The target was a CheY-like receiver domain from Hahella, a member of a family best known from bacterial signalling.

Target sequence: MSYADYRLLESSTSHNRRVLVIEDDQDTVDLMRRVLERREVRCQCEFVDNGAKAMFKVQNAHFDLILVDLGLPIASGYEVMQAIRKSDHNRFTPIVVLTESTHERTAIECYKSGASSLISKRMEYGIQDFYDTIYSIFYYWLSKNEFPKTEY

Starting binder, a 77-residue minibinder: SEEEENKEELRKFLEEAREAVEKGDKDKLYKVMAKFVEETDSPKNLLIAVRLYIELVKLPEEDREKAVEAYKKAVDN

This is the structural model for those sequences.
């Protein structure tokens, strides 16, 4: 991705967007922080390392995008998604599931639980593919996605 | 023991929550929760506390003390 692509994202994104990332693997978190920094993605990105902390945060604040790992400790990603959809603050918030691998039933259960998208990390395709994937998620959901208005 | 320490930690949290609920002090309830979420080392206690909090914020104010008392009884048994 070229330097010009970065400038387009910066000019088109809302700088006050809030993102919650729910990921227990610190190495994955570190990689995500690197792509956000290198691509100068402007957002208020918060990281939590378990599902219970996530469930607490979504009860008390609105997020414009929530990234969920399914294999979370303490409370599962499915329980977290259900809590998001039942919350006053995040009922319509886009939920992107970012997971290491998928089984055939995983997609069905994710969408039944309220996922907006299911994306494999696919770390075996190299770290650049992961960076491109993370950037694409943030770019689409923060700059192209239309959010519900207050009447809904 | 660790098990008894975890129960005592949870009992203390539940009493603080009960006091906040009794006074109708939503800001205090949030602060009690936020502090507990940061301080507990017990996965079980964390999940119990967060589930209680979610229940409390959805309940009418007059029903909240009863919910906290139910959790306190469950810890003792």
């Amino acid at each position: 991705m070229s330097y010009a692509d970065y400038r387009l994202l910066e000019s088109s994104t809302s700088h006050n967007r809030r993102v919650l990332v729910i990921e227990d693997d610190q190495d994955t978190v570190d990689l995500m922080r690197r792509v956000l920094e290198r691509r100068e993605v402007r957002c208020q990105c918060e990281f939590v390392d378990n599902g219970a902390k996530a469930m607490f945060k979504v009860q008390n604040a609105h997020f414009d995008l929530i990234l969920v790992d399914l294999g979370l400790p303490i409370a599962s990603g499915y329980e977290v998604m259900q809590a998001i959809r039942k919350s006053d603050h995040n009922r319509f918030t886009p939920i992107v599931v970012l997971t290491e691998s998928t089984h055939e039933r995983t997609a069905i259960e994710c969408y039944k639980s309220g996922a907006s998208s299911l994306i494999s990390k696919r770390m075996e395709y190299g770290i650049q593919d992961f960076y491109d994937t993370i950037y694409s998620i943030f770019y689409y959901w923060l700059s192209k996605n239309e959010f519900p208005k207050t009447e809904y | 023991s660790e098990e008894e320490e975890n129960k005592e930690e949870l009992r203390k949290f539940l009493e603080e929550a009960r006091e906040a609920v009794e006074k109708g002090d939503k800001d205090k309830l949030y602060k009690v929760m936020a502090k507990f979420v940061e301080e507990t080392d017990s996965p079980k206690n964390l999940l119990i506390a967060v589930r209680l909090y979610i229940e409390l914020v959805k309940l009418p104010e007059e029903d909240r003390e009863k919910a906290v008392e139910a959790y306190k009884k469950a810890v003792d048994n």

The site comprised the target's helical residues Ala52, Lys53, Met55, Phe56, Gln59, Asn60, Glu79 and Lys86, and its loop residues Asn50, Ile74 and Ala75. The binder faced it with helices 2 and 3. All structures and outcomes were computed, and nothing was measured in a laboratory. Each mutant was made from, and compared with, the best binder so far, called the working design.

## Mutant 1: Met33Ser

The binder bearing Met33Ser was predicted to engage the target more tightly than the starting design. Both methionine and serine at this helix 2 position touched target Phe56, and binder Leu46 gained contact with target Lys53. The smaller side chain may have let the surfaces settle together. Ser33 was carried forward.

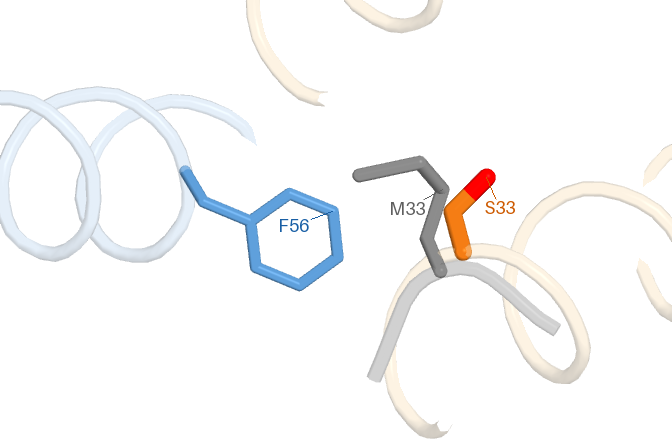
Met33Ser beside target Phe56, with the old side chain gray, the new one orange and target residues blue. The close-ups each come from a single predicted structure, whose polar contacts are dashed; the text follows the consensus of the predictions, so the two can differ.

## Mutant 2: Leu47Val, Val50Leu, Lys58Glu

Together, Leu47Val, Val50Leu and Lys58Glu were a large predicted setback. On helix 3, Leu47 had rested on target Ile74, Val50 had nestled against target Ala52, Met55 and Phe56, and Lys58 had grazed target Gln59 and Lys86. The mutant could not be placed reliably. Altered packing or reversed charge could have been responsible, and all three mutations were dropped.

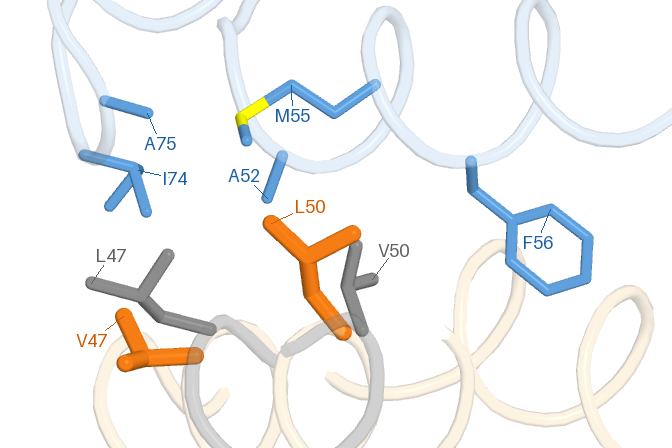
Val50Leu and Leu47Val with target Ala52, Met55, Phe56, Ile74 and Ala75.

## Mutant 3: Glu62Lys

Glu62Lys, when placed in the working design, shifted predicted binding favorably. Neither side chain at this helix 4 position touched the target consistently, so the contacts did not explain the gain. Lys62 was kept.

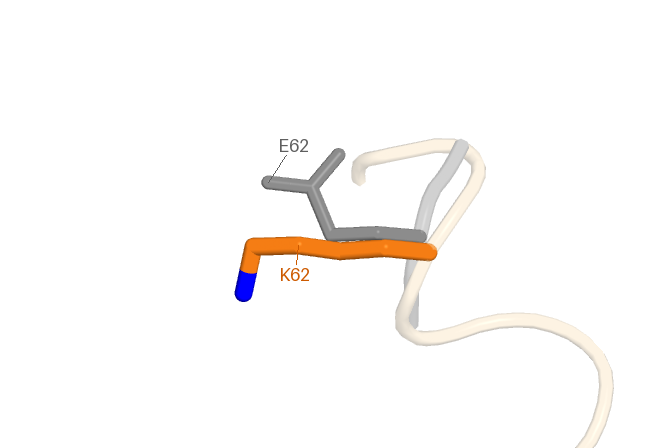
Glu62Lys, with no target residue close enough to draw.

## Mutant 4: Lys44Glu

For predicted binding, Lys44Glu was essentially neutral. Although on helix 3, this position had no lasting target contact with either charge. Lys44 stayed.

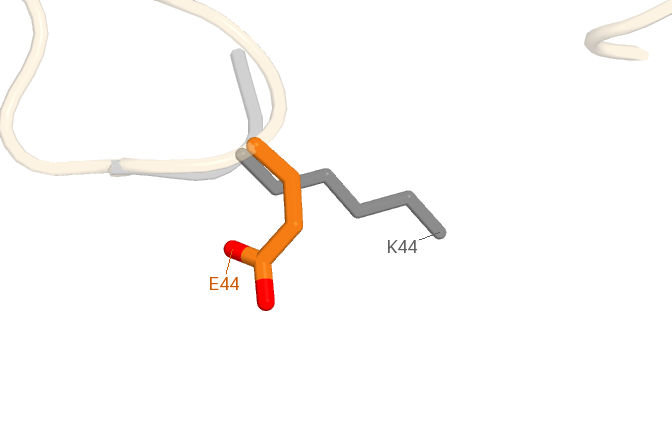
Lys44Glu, with no target residue within drawing range.

## Mutant 5: Lys58Asn

Lys58Asn left the modelled complex about as stable as before. In the working design, Lys58 now hydrogen-bonded to the backbone of target Lys86, whereas the shorter asparagine only brushed target Gln59. That bond therefore seemed dispensable. The mutation was not adopted.

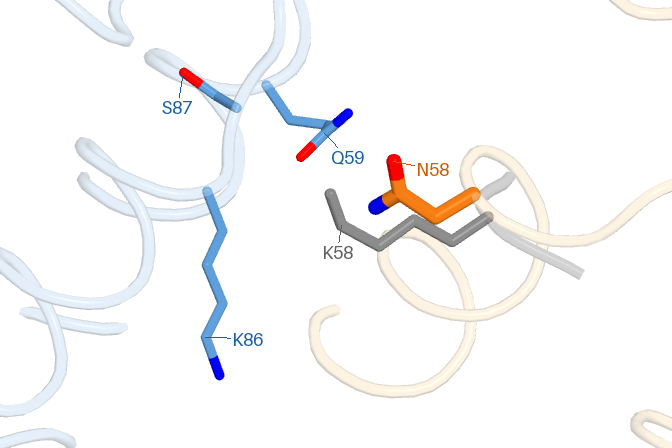
Lys58Asn near target Gln59, Lys86 and Ser87.

## Mutant 6: Lys26Asp

What Lys26Asp produced was virtually unaltered predicted binding. This helix 2 position made no regular target contact before or after, which probably let it tolerate the opposite charge. Lys26 was retained.

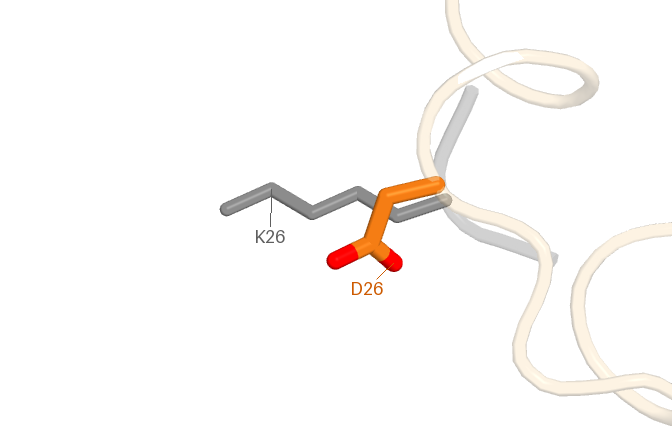
Lys26Asp, with no target residue near enough to show.

## Mutant 7: Ile54Gln

The binder bearing Ile54Gln was expected to hold the target far less tightly than the working design. On helix 3, Ile54 had lain against target Met55 and Gln59, but glutamine kept only Gln59. Binder Val50 also lost target Phe56, binder Tyr53 lost its packing against target Gln59, and binder Lys58 lost its backbone hydrogen bond, although binder Leu46 reached target Ile74.

A polar amide was probably a poor partner for the nonpolar methionine, and the disturbance apparently spread along the helix. Ile54 stayed.

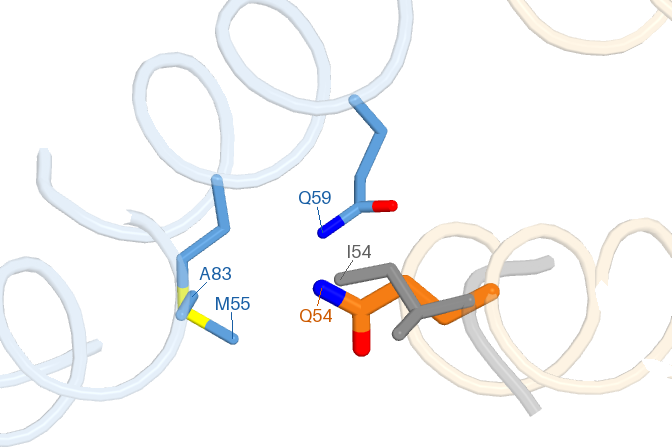
Ile54Gln with target Met55, Gln59 and Ala83.

## Mutant 8: Pro43Ile

Pro43Ile amounted to a large predicted setback. Proline, early in helix 3, had touched target Ile74, and so did isoleucine, leaving no lost contact to blame. Proline's compact ring and constrained backbone often suit the start of a helix, which may have mattered here. The mutant was discarded.

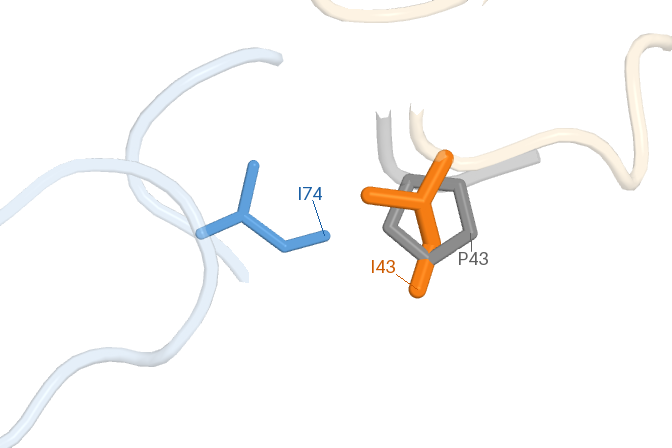
Pro43Ile beside target Ile74.

## Mutant 9: Pro43Phe

Introducing Pro43Phe shifted predicted binding sharply for the worse. The aromatic ring still met target Ile74. With two larger hydrophobic replacements faring poorly, proline's size or backbone geometry seemed more important than extra nonpolar surface. Pro43 remained.

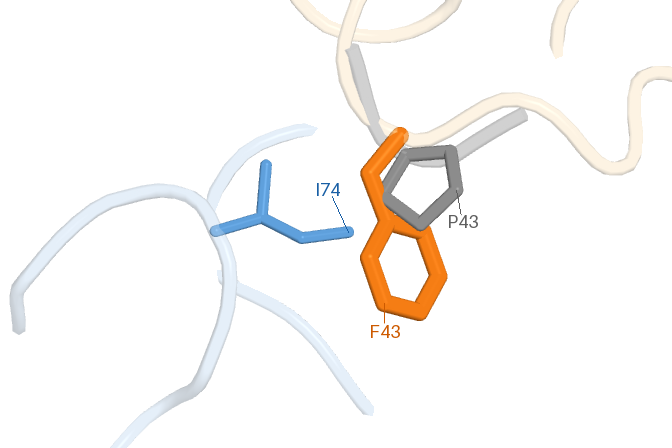
Pro43Phe beside target Ile74.

## Mutant 10: Val37Met

For predicted binding, Val37Met was detrimental. Both residues leaned on target Phe56 from helix 2. The longer, more flexible methionine gained no new partner and perhaps fitted the ring less neatly. Val37 was retained.

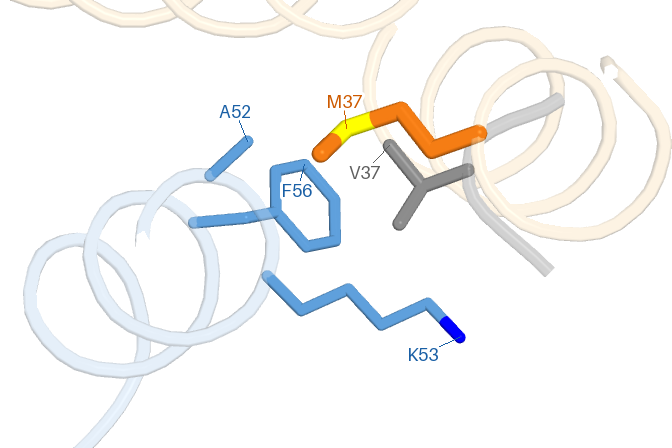
Val37Met with target Ala52, Lys53 and Phe56.

## Mutant 11: Ala34Gln, Tyr53Glu, Lys58Met

Ala34Gln, Tyr53Glu and Lys58Met together greatly destabilized the modelled complex. Ala34, on helix 2, had touched target Phe56. Tyr53, on helix 3, had spanned target Phe56, Gln59 and Asn60, hydrogen-bonding to the last, while Lys58 had bonded to the backbone of target Lys86.

No dependable binding arrangement emerged. Trading an aromatic ring for a charge beside target Phe56 was a plausible cause, but it was not tested alone. None of the three was kept.

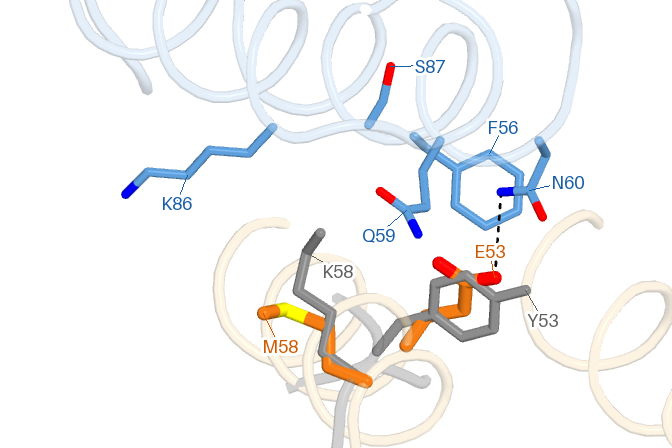
Tyr53Glu and Lys58Met with target Phe56, Gln59, Asn60 and Lys86.

## Mutant 12: Lys28Arg

Lys28Arg produced much the same predicted binding. The exchange preserved a positive charge on helix 2, and neither residue had a steady partner on the target. Lys28 stayed.

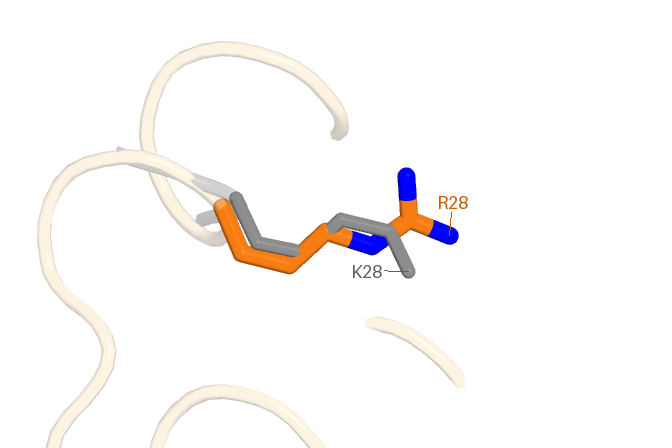
Lys28Arg, with no target residue close enough to appear.

## Mutant 13: Arg11Gln, Ile54Val, Lys58Asn

The binder bearing Arg11Gln, Ile54Val and Lys58Asn was predicted to engage the target more tightly than the working design. Position 11, on helix 1, had no persistent target contact with either residue. Val54 preserved isoleucine's contacts with target Met55 and Gln59 using a smaller nonpolar side chain. Asn58 gave up the backbone bond to target Lys86, instead packing against that residue and hydrogen-bonding to target Gln59.

Because Lys58Asn alone had been neutral, the gain presumably needed one or both other mutations. Valine may have let asparagine approach more closely, but no single mutation could be credited. All three were carried forward.

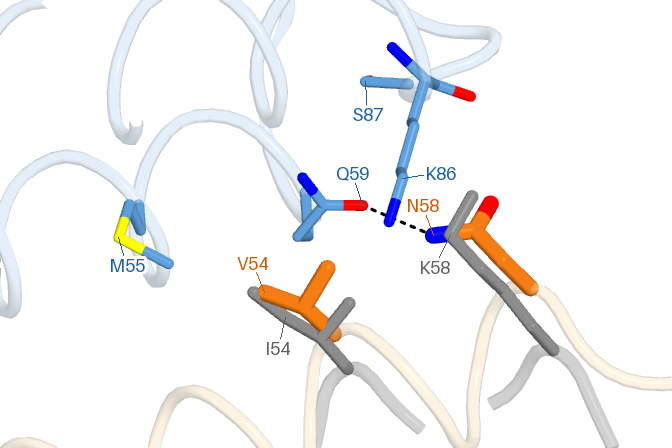
Ile54Val and Lys58Asn with target Met55, Gln59 and Lys86.

## Mutant 14: Ala34Pro

Ala34Pro was a major setback in the prediction. Proline kept alanine's contact with target Phe56, but binder Tyr30, one turn away, lost both target Phe56 and Asn60. Lacking a backbone amide hydrogen, proline probably distorted helix 2. Ala34 remained.

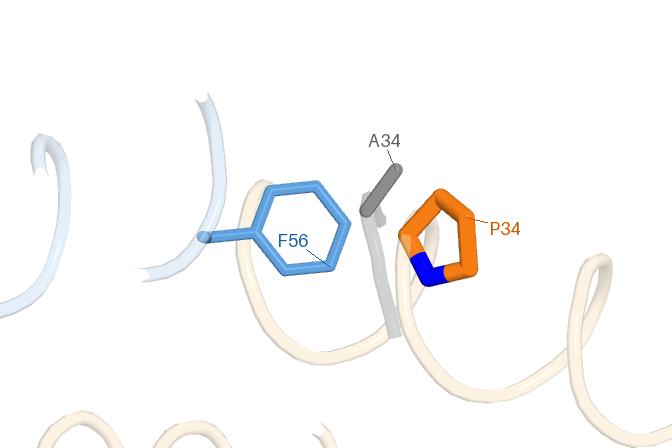
Ala34Pro beside target Phe56.

## Mutant 15: Val57Trp

Val57Trp, placed in the working design, shifted predicted binding unfavorably. Tryptophan touched target Gln59 from helix 3, as valine had, but binder Val54 lost its contact with that residue. The bulky indole may have crowded this edge of the site. Val57 was retained.

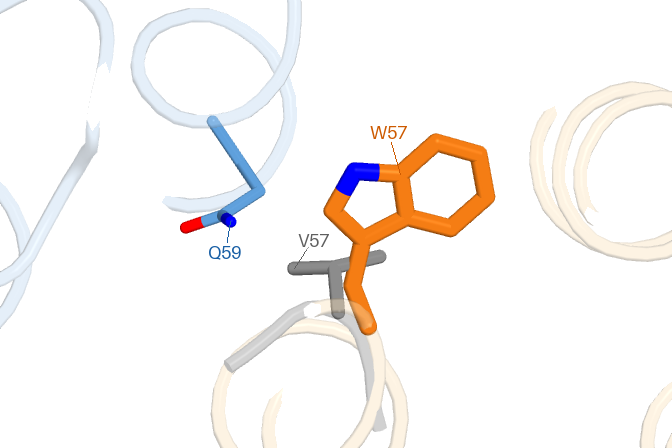
Val57Trp beside target Gln59.

## Mutant 16: Leu47Tyr, Val50His, Arg51Gln

For predicted binding, Leu47Tyr, Val50His and Arg51Gln together were highly detrimental. Along helix 3, Leu47 had covered target Ile74 and Ala75, Val50 had met target Ala52, Met55 and Phe56, and Arg51 had formed a salt bridge with target Glu79.

The mutant's placement was too uncertain to assign contacts. Larger, more polar rings on a nonpolar surface and the missing charge could each have contributed. The set was dropped.

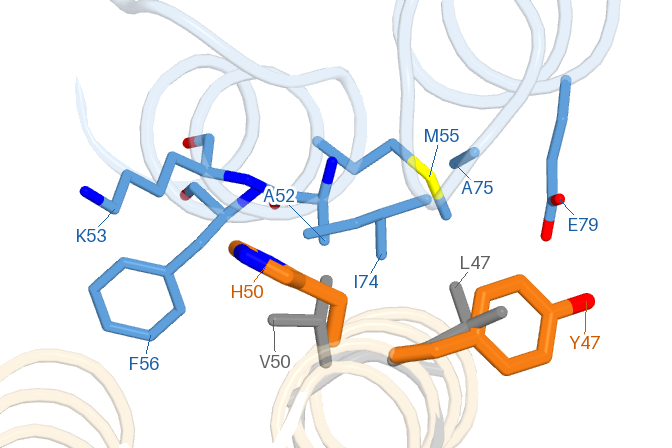
Val50His and Leu47Tyr laid onto the earlier design's pose, with target Ala52, Met55, Phe56, Ile74, Ala75 and Glu79.

## The resulting design

Mutant 13 was the best overall, carrying Arg11Gln, Met33Ser, Ile54Val, Lys58Asn and Glu62Lys. Its interface was modelled with confidence, and its predicted binding was far better than the starting design's.

Final sequence: SEEEENKEELQKFLEEAREAVEKGDKDKLYKVSAKFVEETDSPKNLLIAVRLYVELVNLPEKDREKAVEAYKKAVDN

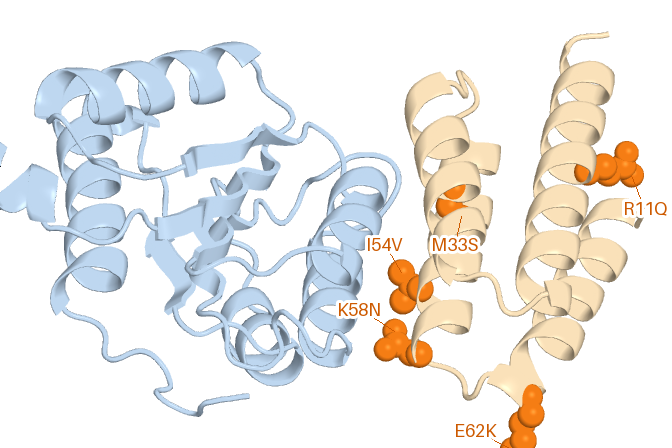
The final complex, with the target pale blue, the binder pale orange and side chains that differ from the start as orange spheres.

## What the target wanted

The predictions favored close, compact packing around target Phe56, which was surrounded by binder Tyr30, Ser33, Ala34, Val37, Val50 and Tyr53. Serine was preferred to methionine at 33, and valine to methionine at 37. Binder position 54 suited a branched nonpolar residue against target Met55, and binder Pro43 was preferred to larger hydrophobic residues at target Ile74.

The favored design also placed nonpolar Leu46 on target Ala52 and Leu47 on target Ile74 and Ala75. Its polar links ran from binder Arg51 to target Glu79, binder Tyr53 to target Asn60, and binder Asn58 to target Gln59. Positions 47, 50, 51 and 53 were changed only in groups, and 30 and 46 never, so their individual requirements remained uncertain.

The predictions argued against glutamine at binder position 54, proline at 34, and added bulk at 37, 43 or 57.